Target, a MATH domain-containing protein from the spider Araneus ventricosus: MNNGRSEYFFSWFIENYSYCWHKNGEKLVSPNFTIYDLEGTIWNLQLYPRGMRNEDEGHISLFLDRSKQDDGPENVSINYELSFLAADGSAICSGETEYEFKRGKGYGYGKFLKMDKILLRRNSDYLPEDILTVSCKIWKGEGKVQNIGQSSARSRIRVEKNSFLLIVEQNNM

Starting design, an 82-residue minibinder: MLRRFKVIITIIGRGTIPEDDNPVLEQELTQQDGTLLRVRQRIDKDGNALVTVEYFDPDGKLLFRKELTVKADETEAVVIID

Predicted structure:
């Protein structure tokens, strides 16, 4: 059916990003998403606001991770591009690579972007409304892009004091 | 009718928790078919996660809801929607 390059696109919006309390070595993980056209493999993005390893300190680390819980092949080879996007949709930074993922393994960048680039600037273009926009494009094959799949996620960080305040969307009915 | 599938919930936010504060993380995934998966996590001061999973059809109708507790030494939970 597909005679060209199949691409899957995942957008991850991290709301209230400046609230991140994560220390070096601690991460925020996107919802897991399934790519049915890649034999049902399950993936997530892992973001370390203050770097994954000691040598990454001062940087945001970003990795694509393959879940150990999926029922797909032991190894899957893909191309992917990770990006942080500005308000106008342009890339603040990006990295593209090809990698063979075993189940339960991740790959990416320990020093994806210096923290100061987005946190110390009061530039609404890079962190509009305190939202960090992360983009992941995954593809296999070559040639003309066909059969684009996509999903998106939001992660909202907040802190509650002594009283529980739940903000619930009215999605029933 | 629900399709049987696996939801993998990665527990996050298990860093230093400020005294008297309870971090809450809400996550929503809008999937390719328009369905919505919502996961809310609240990490207590002992590191245990109270997790709520909700699944909605593209019209916003709730199809599935489950609550679970994930102990501090666990990093993932798997929920089967069937």

The site centred on the target strand running from Gln150 to Lys161, which the binder's second strand paired with through backbone hydrogen bonds. The binder's first strand and the loop after it lay against target residues between Trp21 and Asn32, and its sixth strand reached the target's Gln69. All structures and binding outcomes here were evaluated by computer, and none was measured.

The first trial, Lys6Phe + Thr16Pro, gave what was likely a poorer binder than the baseline, the best design so far. The binder's Lys6 had formed a salt bridge with the target's Asp71 and a hydrogen bond to its Gln69 backbone, and phenylalanine could supply neither. Pro16 still rested against target Lys23, so the lost polar contacts seemed the likelier cause.

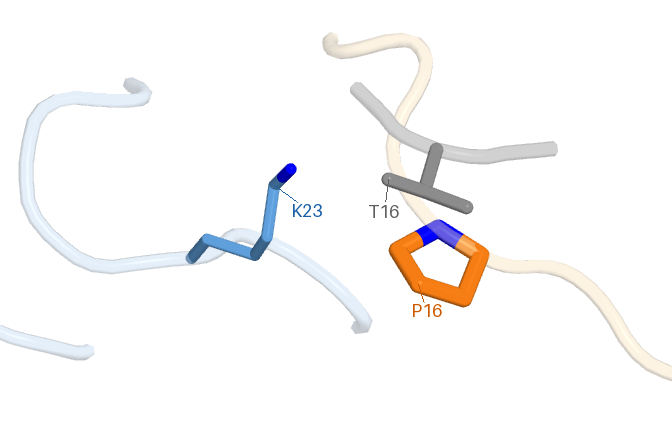
Thr16Pro beside target Lys23, with the old side chain in gray, the new one in orange and the target's residues in blue. In every panel, a dashed line is a polar contact in that particular model; some don't hold up in repeat predictions, and the text doesn't count them.

With Leu25Ile + Thr30Asp + Gln31Leu + Gln32Phe, recognition of the target was predicted to deteriorate sharply. The binder's Thr30 had paired with the target's Ser152 backbone, and its Gln32 had leaned on target Gly149. Aspartate is a poor strand former and may have loosened that end, but the variant had no reliable placement to inspect.

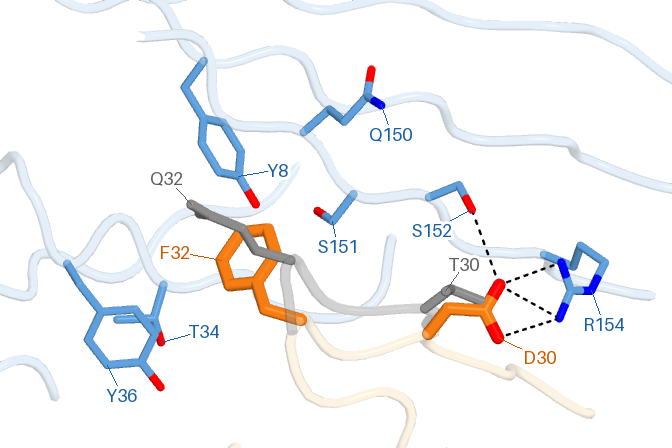
Gln32Phe and Thr30Asp near target Tyr36, Gln150, Ser151 and Ser152.

Introducing Arg14Tyr + Arg38Glu + Arg40Tyr left predicted binding steady. None of these binder arginines had held a lasting contact with the target, which probably explained the tolerance. Tyr14 only grazed target Trp21, and the binder's Thr16 slipped off target Lys23.

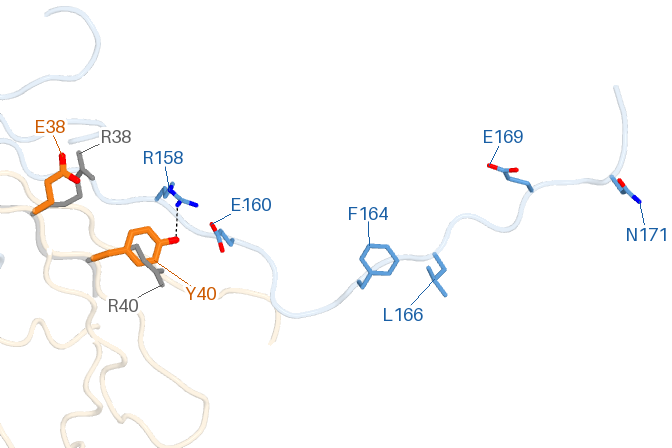
Arg40Tyr and Arg38Glu with target Arg158, Glu160, Phe164 and Leu166.

Thr10Ser + Thr16Ser + Asp21Leu made a likely better binder, which became the baseline. The serines stayed against the target's Val29 and Lys23 respectively, although position 10 gave up its hydrogen bond to target Asn32. Leucine plausibly suited the nonpolar target Val159 better than aspartate had, and the binder's Lys45 newly met target Phe164. No replacement could be credited alone.

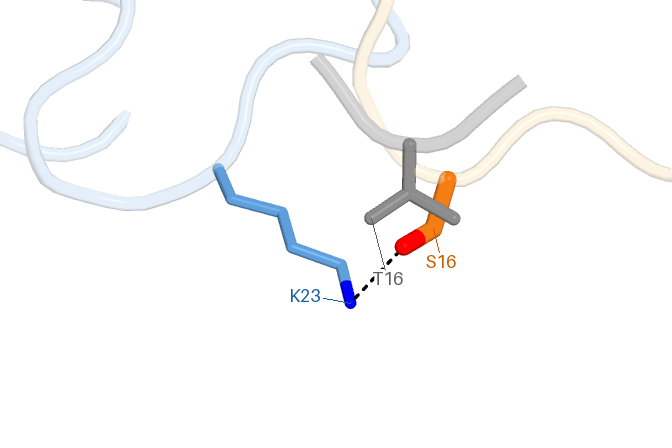
Thr16Ser beside target Lys23.

When Glu19Gln + Gln27Gly + Glu28Leu + Lys45Ile was made, modelled recognition fell steeply. The binder's Gln27 had hydrogen-bonded to the target's Ser155 and Val29 backbone while lying against its Pro31. Glycine, flexible and without a side chain, gave up nearly all of this. Leu28 kept the backbone pairing with target Arg154 but lost the salt bridge, and binder positions 19 and 45 let go of target Asn162 and Phe164.

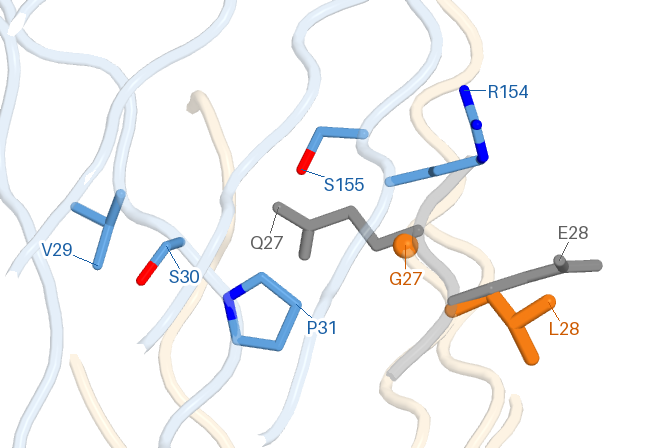
Gln27Gly and Glu28Leu with target Val29, Pro31, Arg154 and Ser155.

Introducing Leu50Ile + Val78Ile tightened predicted binding, and both were carried forward. Binder position 50 had no lasting target contact before or after. Ile78 lay against target Gln69 as valine had, and the binder's Glu76 gained a hydrogen bond to that same residue. A slightly larger side chain, still branched near the backbone as strands prefer, may have improved the fit.

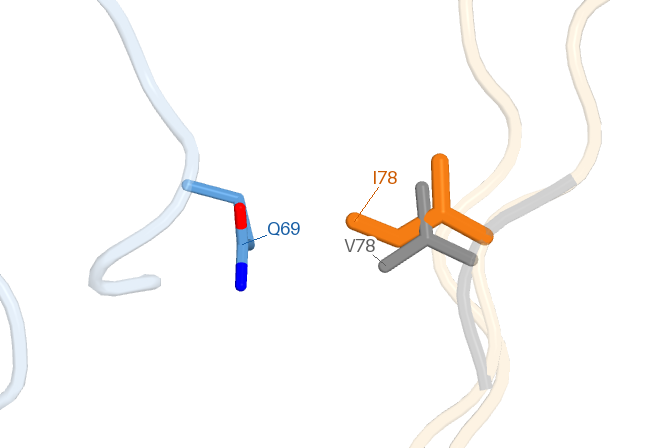
Val78Ile against target Gln69.

Ser16Gln + Glu26Pro + Glu28Arg + Gln31Phe produced what was likely a far poorer binder, with no dependable docked position. The binder's Glu26 and Glu28 had paired with the backbone of target Arg156 and Arg154 and formed salt bridges with Arg158 and Arg154. Proline lacks the amide hydrogen that strand pairing uses, and Arg28 would have brought positive charge to an already positive surface. Either could have contributed.

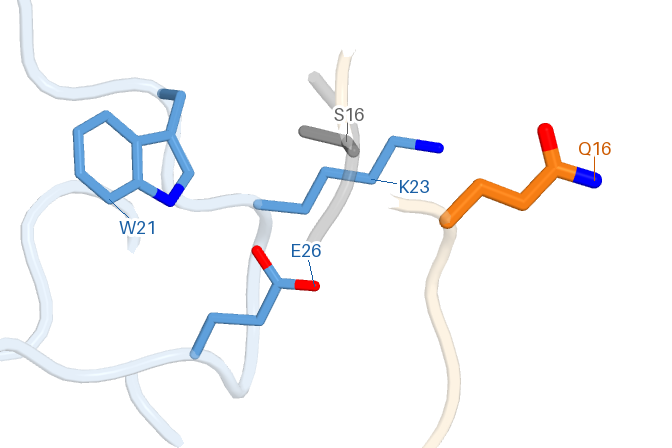
Ser16Gln near target Trp21, Lys23 and Glu26, with the variant laid onto the earlier design's pose.

With Ser10Phe + Gln27Met + Glu28Asp, recognition was expected to decline. Met27 still covered the target's Pro31 and Ser155 but made neither of the glutamine's hydrogen bonds. The shorter Asp28 lost the salt bridge to target Arg154. Phe10 added contact with target Lys27, yet the binder's Ile8 came away from target Asn32, suggesting that the ring crowded the first strand.

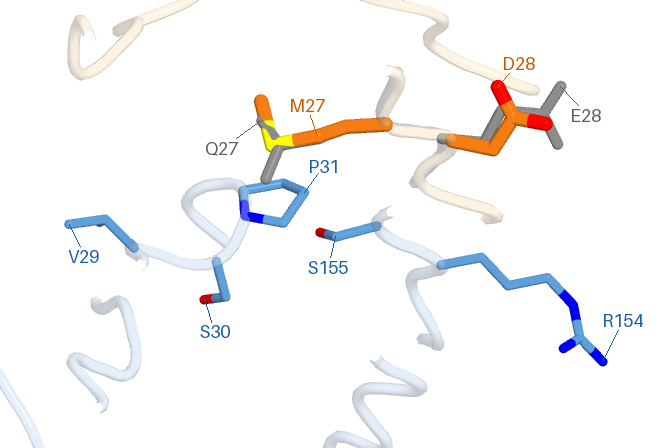
Gln27Met and Glu28Asp with target Val29, Pro31, Arg154 and Ser155.

Introducing Ser16Phe + Leu25Met + Glu26Arg + Gln32Arg greatly loosened modelled binding. The binder shifted on the target, and its positions 25, 26 and 32 lost their hold on target Leu28, Arg156 and Arg158, and Gly149, respectively. Phe16 left target Trp21 and Lys23. Repulsion between the new arginines and the arginine-rich target strand was a plausible contributor.

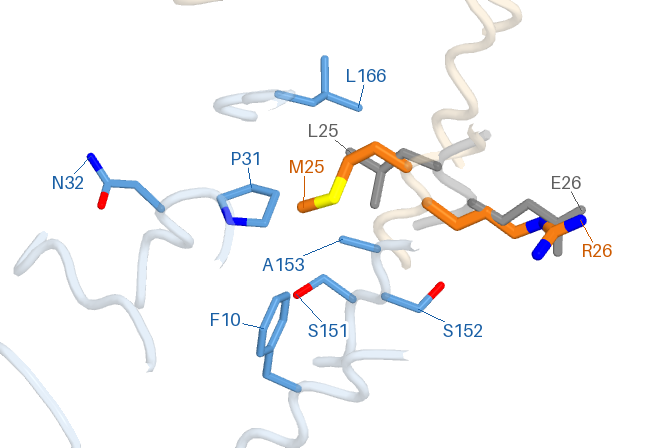
Leu25Met and Glu26Arg with target Phe10, Pro31, Asn32 and Ser151 to Ala153, the old binder laid onto the new pose.

Gly15Thr + Asn22Asp + Glu28Pro + Glu76Asp was likely a much weaker binder than the baseline and could not be placed with confidence. Proline at binder position 28 would have disrupted backbone pairing with target Arg154. Asp22 would also have set a negative charge beside target Glu160, with which the asparagine had paired. These explanations rested on the baseline's structure alone.

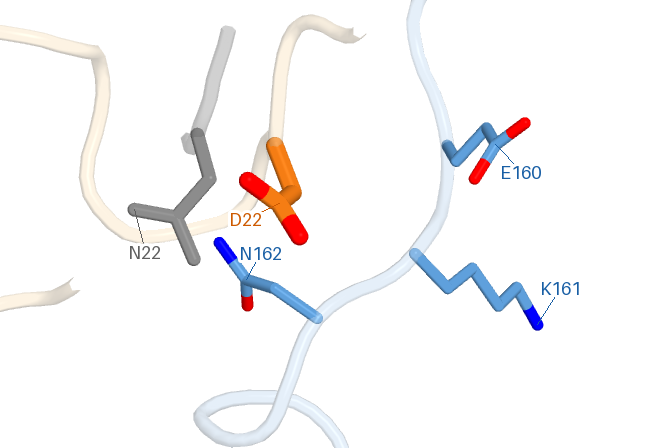
Asn22Asp with target Glu160, Lys161 and Asn162.

When Arg14Lys + Leu21Asp + Pro23Ser + Leu25Thr was made, predicted recognition worsened, even though Asp21 gained a salt bridge with target Lys161. Ser23 offered target Trp21 less nonpolar surface than proline had, and Thr25 moved from target Leu28 to Ile157. The binder's Glu26 and Glu76 also lost their bonds to target Arg158 and Gln69. Trading hydrophobic side chains for polar ones seemed to cost more than the new charge pair returned.

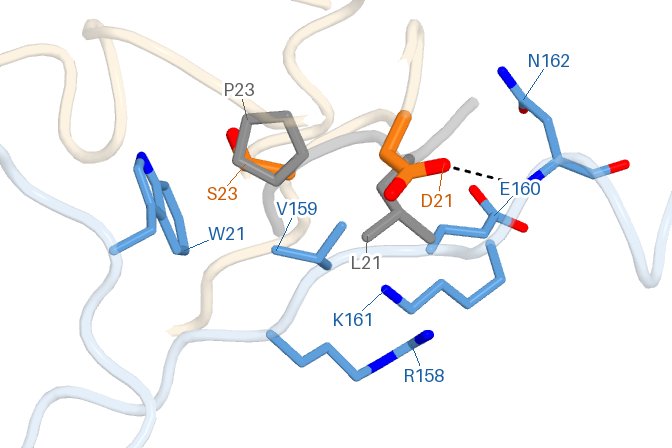
Leu21Asp and Pro23Ser with target Trp21, Val159, Glu160 and Lys161.

Introducing Ser10Leu + Thr30Gln gave far looser predicted binding. Leu10 still touched target Val29 and Gln30 still paired with target Ser152, so the contacts did not explain the size of the drop. As with Phe10, however, the binder's Ile8 parted from target Asn32, hinting at limited room around position 10.

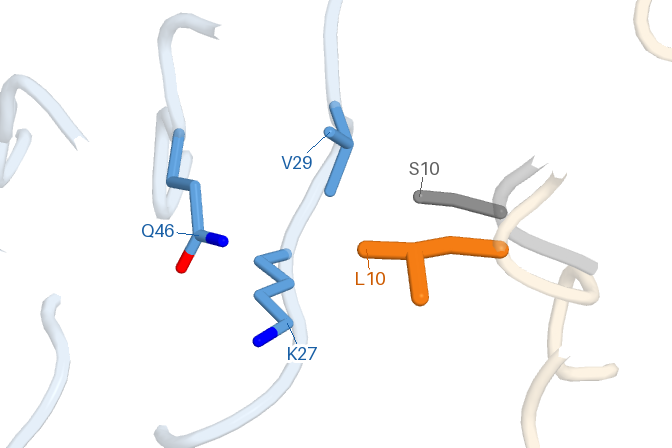
Ser10Leu with target Lys27, Val29 and Gln46.

Ser10Lys + Glu26Gly + Glu28Asp + Glu76Gln yielded a likely far poorer binder, for which no convincing complex emerged. Glycine at binder position 26 could have made the strand too flexible opposite target Arg156, and it removed the charge that met target Arg158. Lysine again put a long side chain where serine had sat against target Val29.

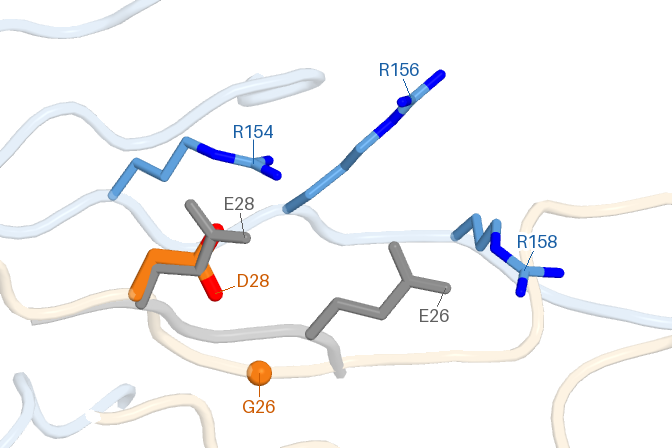
Glu26Gly and Glu28Asp with target Arg154, Arg156 and Arg158, the variant laid onto the earlier design's pose.

With Ile12Met + Gly13Pro + Pro23Ile + Gln27Ser, recognition was predicted to improve, and this design became the baseline. Met12, Pro13 and Ile23 gathered around the target's Trp21, a large ring system well suited to nonpolar neighbours. Pro13 also made a backbone hydrogen bond to it and touched target His22 and Glu26. Ser27, unlike glycine or methionine, kept the hydrogen bond to target Ser155. The gain came despite the binder's Glu26 losing its salt bridge to target Arg158 and its Ile8 losing packing against target Asn32, so neither contact appeared essential.

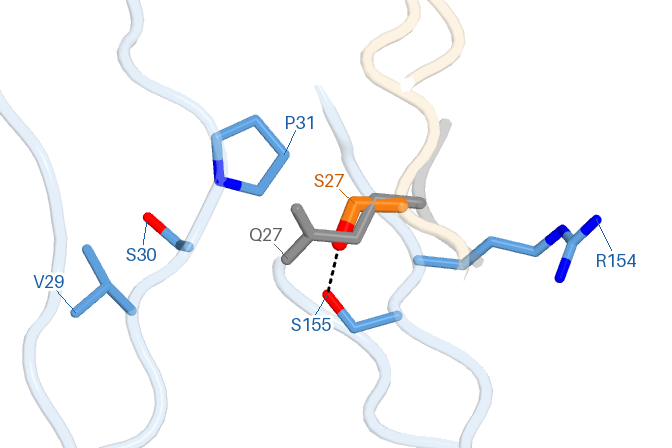
Gln27Ser with target Val29, Pro31, Arg154 and Ser155.

Introducing Ser16Asn + Leu25Met + Ile78Met loosened predicted binding. Asn16 exchanged a hydrogen bond to target Glu26 for one to the target's Trp21 backbone, and Met25 stayed on target Leu28. The unbranched Met78 left target Gln69, while the binder's Lys6 and Ile8 lost hydrogen bonds to target Gln69 and Asn32. That whole flank may have been less well seated.

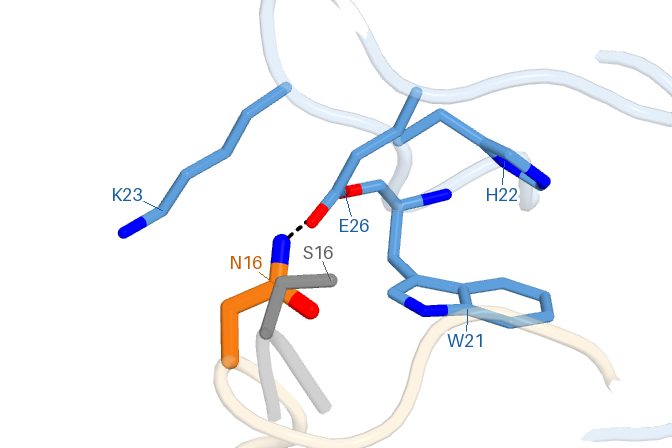
Ser16Asn with target Trp21, His22, Lys23 and Glu26.

Pro13Ala + Asp20Gly + Val39Ile + Lys71Pro was likely on par with the baseline, which was retained. Ala13 no longer packed against target Trp21 or His22 but kept the backbone hydrogen bond to Trp21, and Gly20 kept the backbone pairing with target Asn162. Binder positions 39 and 71 remained out of steady contact. Preserving those backbone bonds may have been enough.

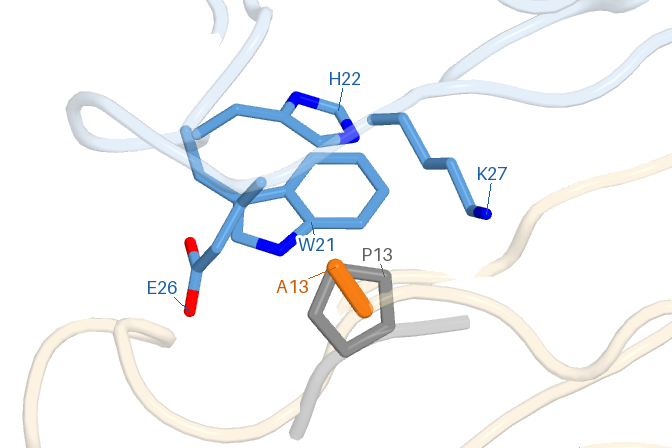
Pro13Ala with target Trp21, His22, Glu26 and Lys27.

When Leu21Ala + Glu28Asp was made, modelled recognition continued about unaltered, and the baseline stayed. Ala21 only brushed target Val159, and Asp28 lost the salt bridge to target Arg154 while keeping the backbone pairing. Neither the leucine nor that bridge therefore seemed necessary here, which suggested that the earlier losses involving Asp28 owed more to the accompanying replacements.

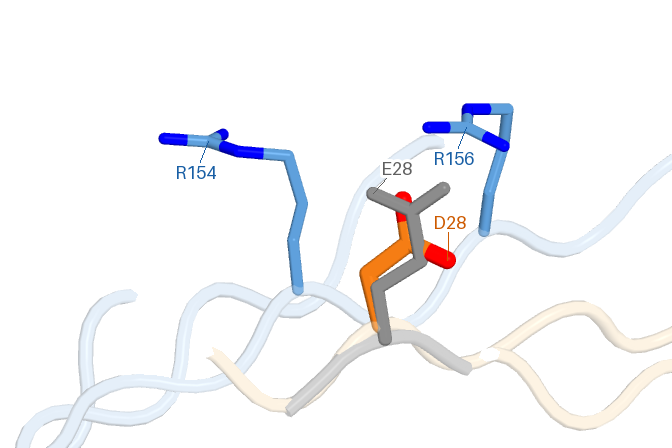
Glu28Asp with target Arg154 and Arg156.

Introducing Ser16Asn + Ile23Asp + Val24Trp gave looser predicted binding. Trp24 kept its backbone pairing with target Arg158 and added packing there, but Asp23 lost contact with target Trp21, and Asn16 left target Lys23 and Glu26. The binder's Pro13 and Asp20 also lost backbone bonds to target Trp21 and Asn162. A charge probably suited the tryptophan's surroundings poorly.

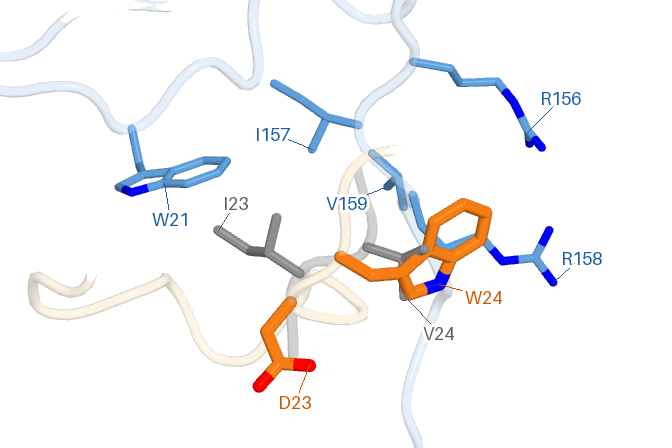
Val24Trp and Ile23Asp with target Trp21 and Arg156 to Val159.

The best design overall carried Thr10Ser + Ile12Met + Gly13Pro + Thr16Ser + Asp21Leu + Pro23Ile + Gln27Ser + Leu50Ile + Val78Ile. It was predicted to bind far better than the start, with a confidently modelled interface.

Final design: MLRRFKVIISIMPRGSIPEDLNIVLESELTQQDGTLLRVRQRIDKDGNAIVTVEYFDPDGKLLFRKELTVKADETEAIVIID

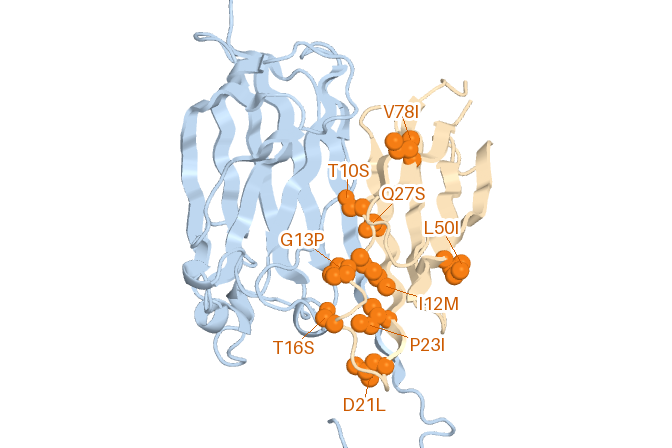
The final complex, with the target in pale blue, the binder in pale orange and the side chains that differ from the start as orange spheres.

Since replacements always came in groups, the lessons for single positions remained inferences. Above all, the predictions favored an unbroken strand pairing, with binder positions 22, 24, 26, 28 and 30 bonded to the backbone of target Glu160, Arg158, Arg156, Arg154 and Ser152. They favored glutamate at binder position 26, either acidic residue at 28 and threonine at 30, although individual salt bridges appeared dispensable. Every variant that put proline, glycine or arginine within binder positions 26 to 28 fared far worse.

Among the other binder side chains, the predictions favored nonpolar residues at 12, 13 and 23 around target Trp21, leucine at 25 against target Leu28, and a hydrogen-bonding residue such as serine at 27 for target Ser155. They preferred small residues at 10 and 16, beside target Val29 and Lys23, and lysine at 6, isoleucine at 8 and a branched residue at 78 around target Gln69. Leucine or alanine served at 21. The choices to avoid were bulk at 10 or 16, polar or charged residues at 23, and anything likely to disturb the backbone pairing.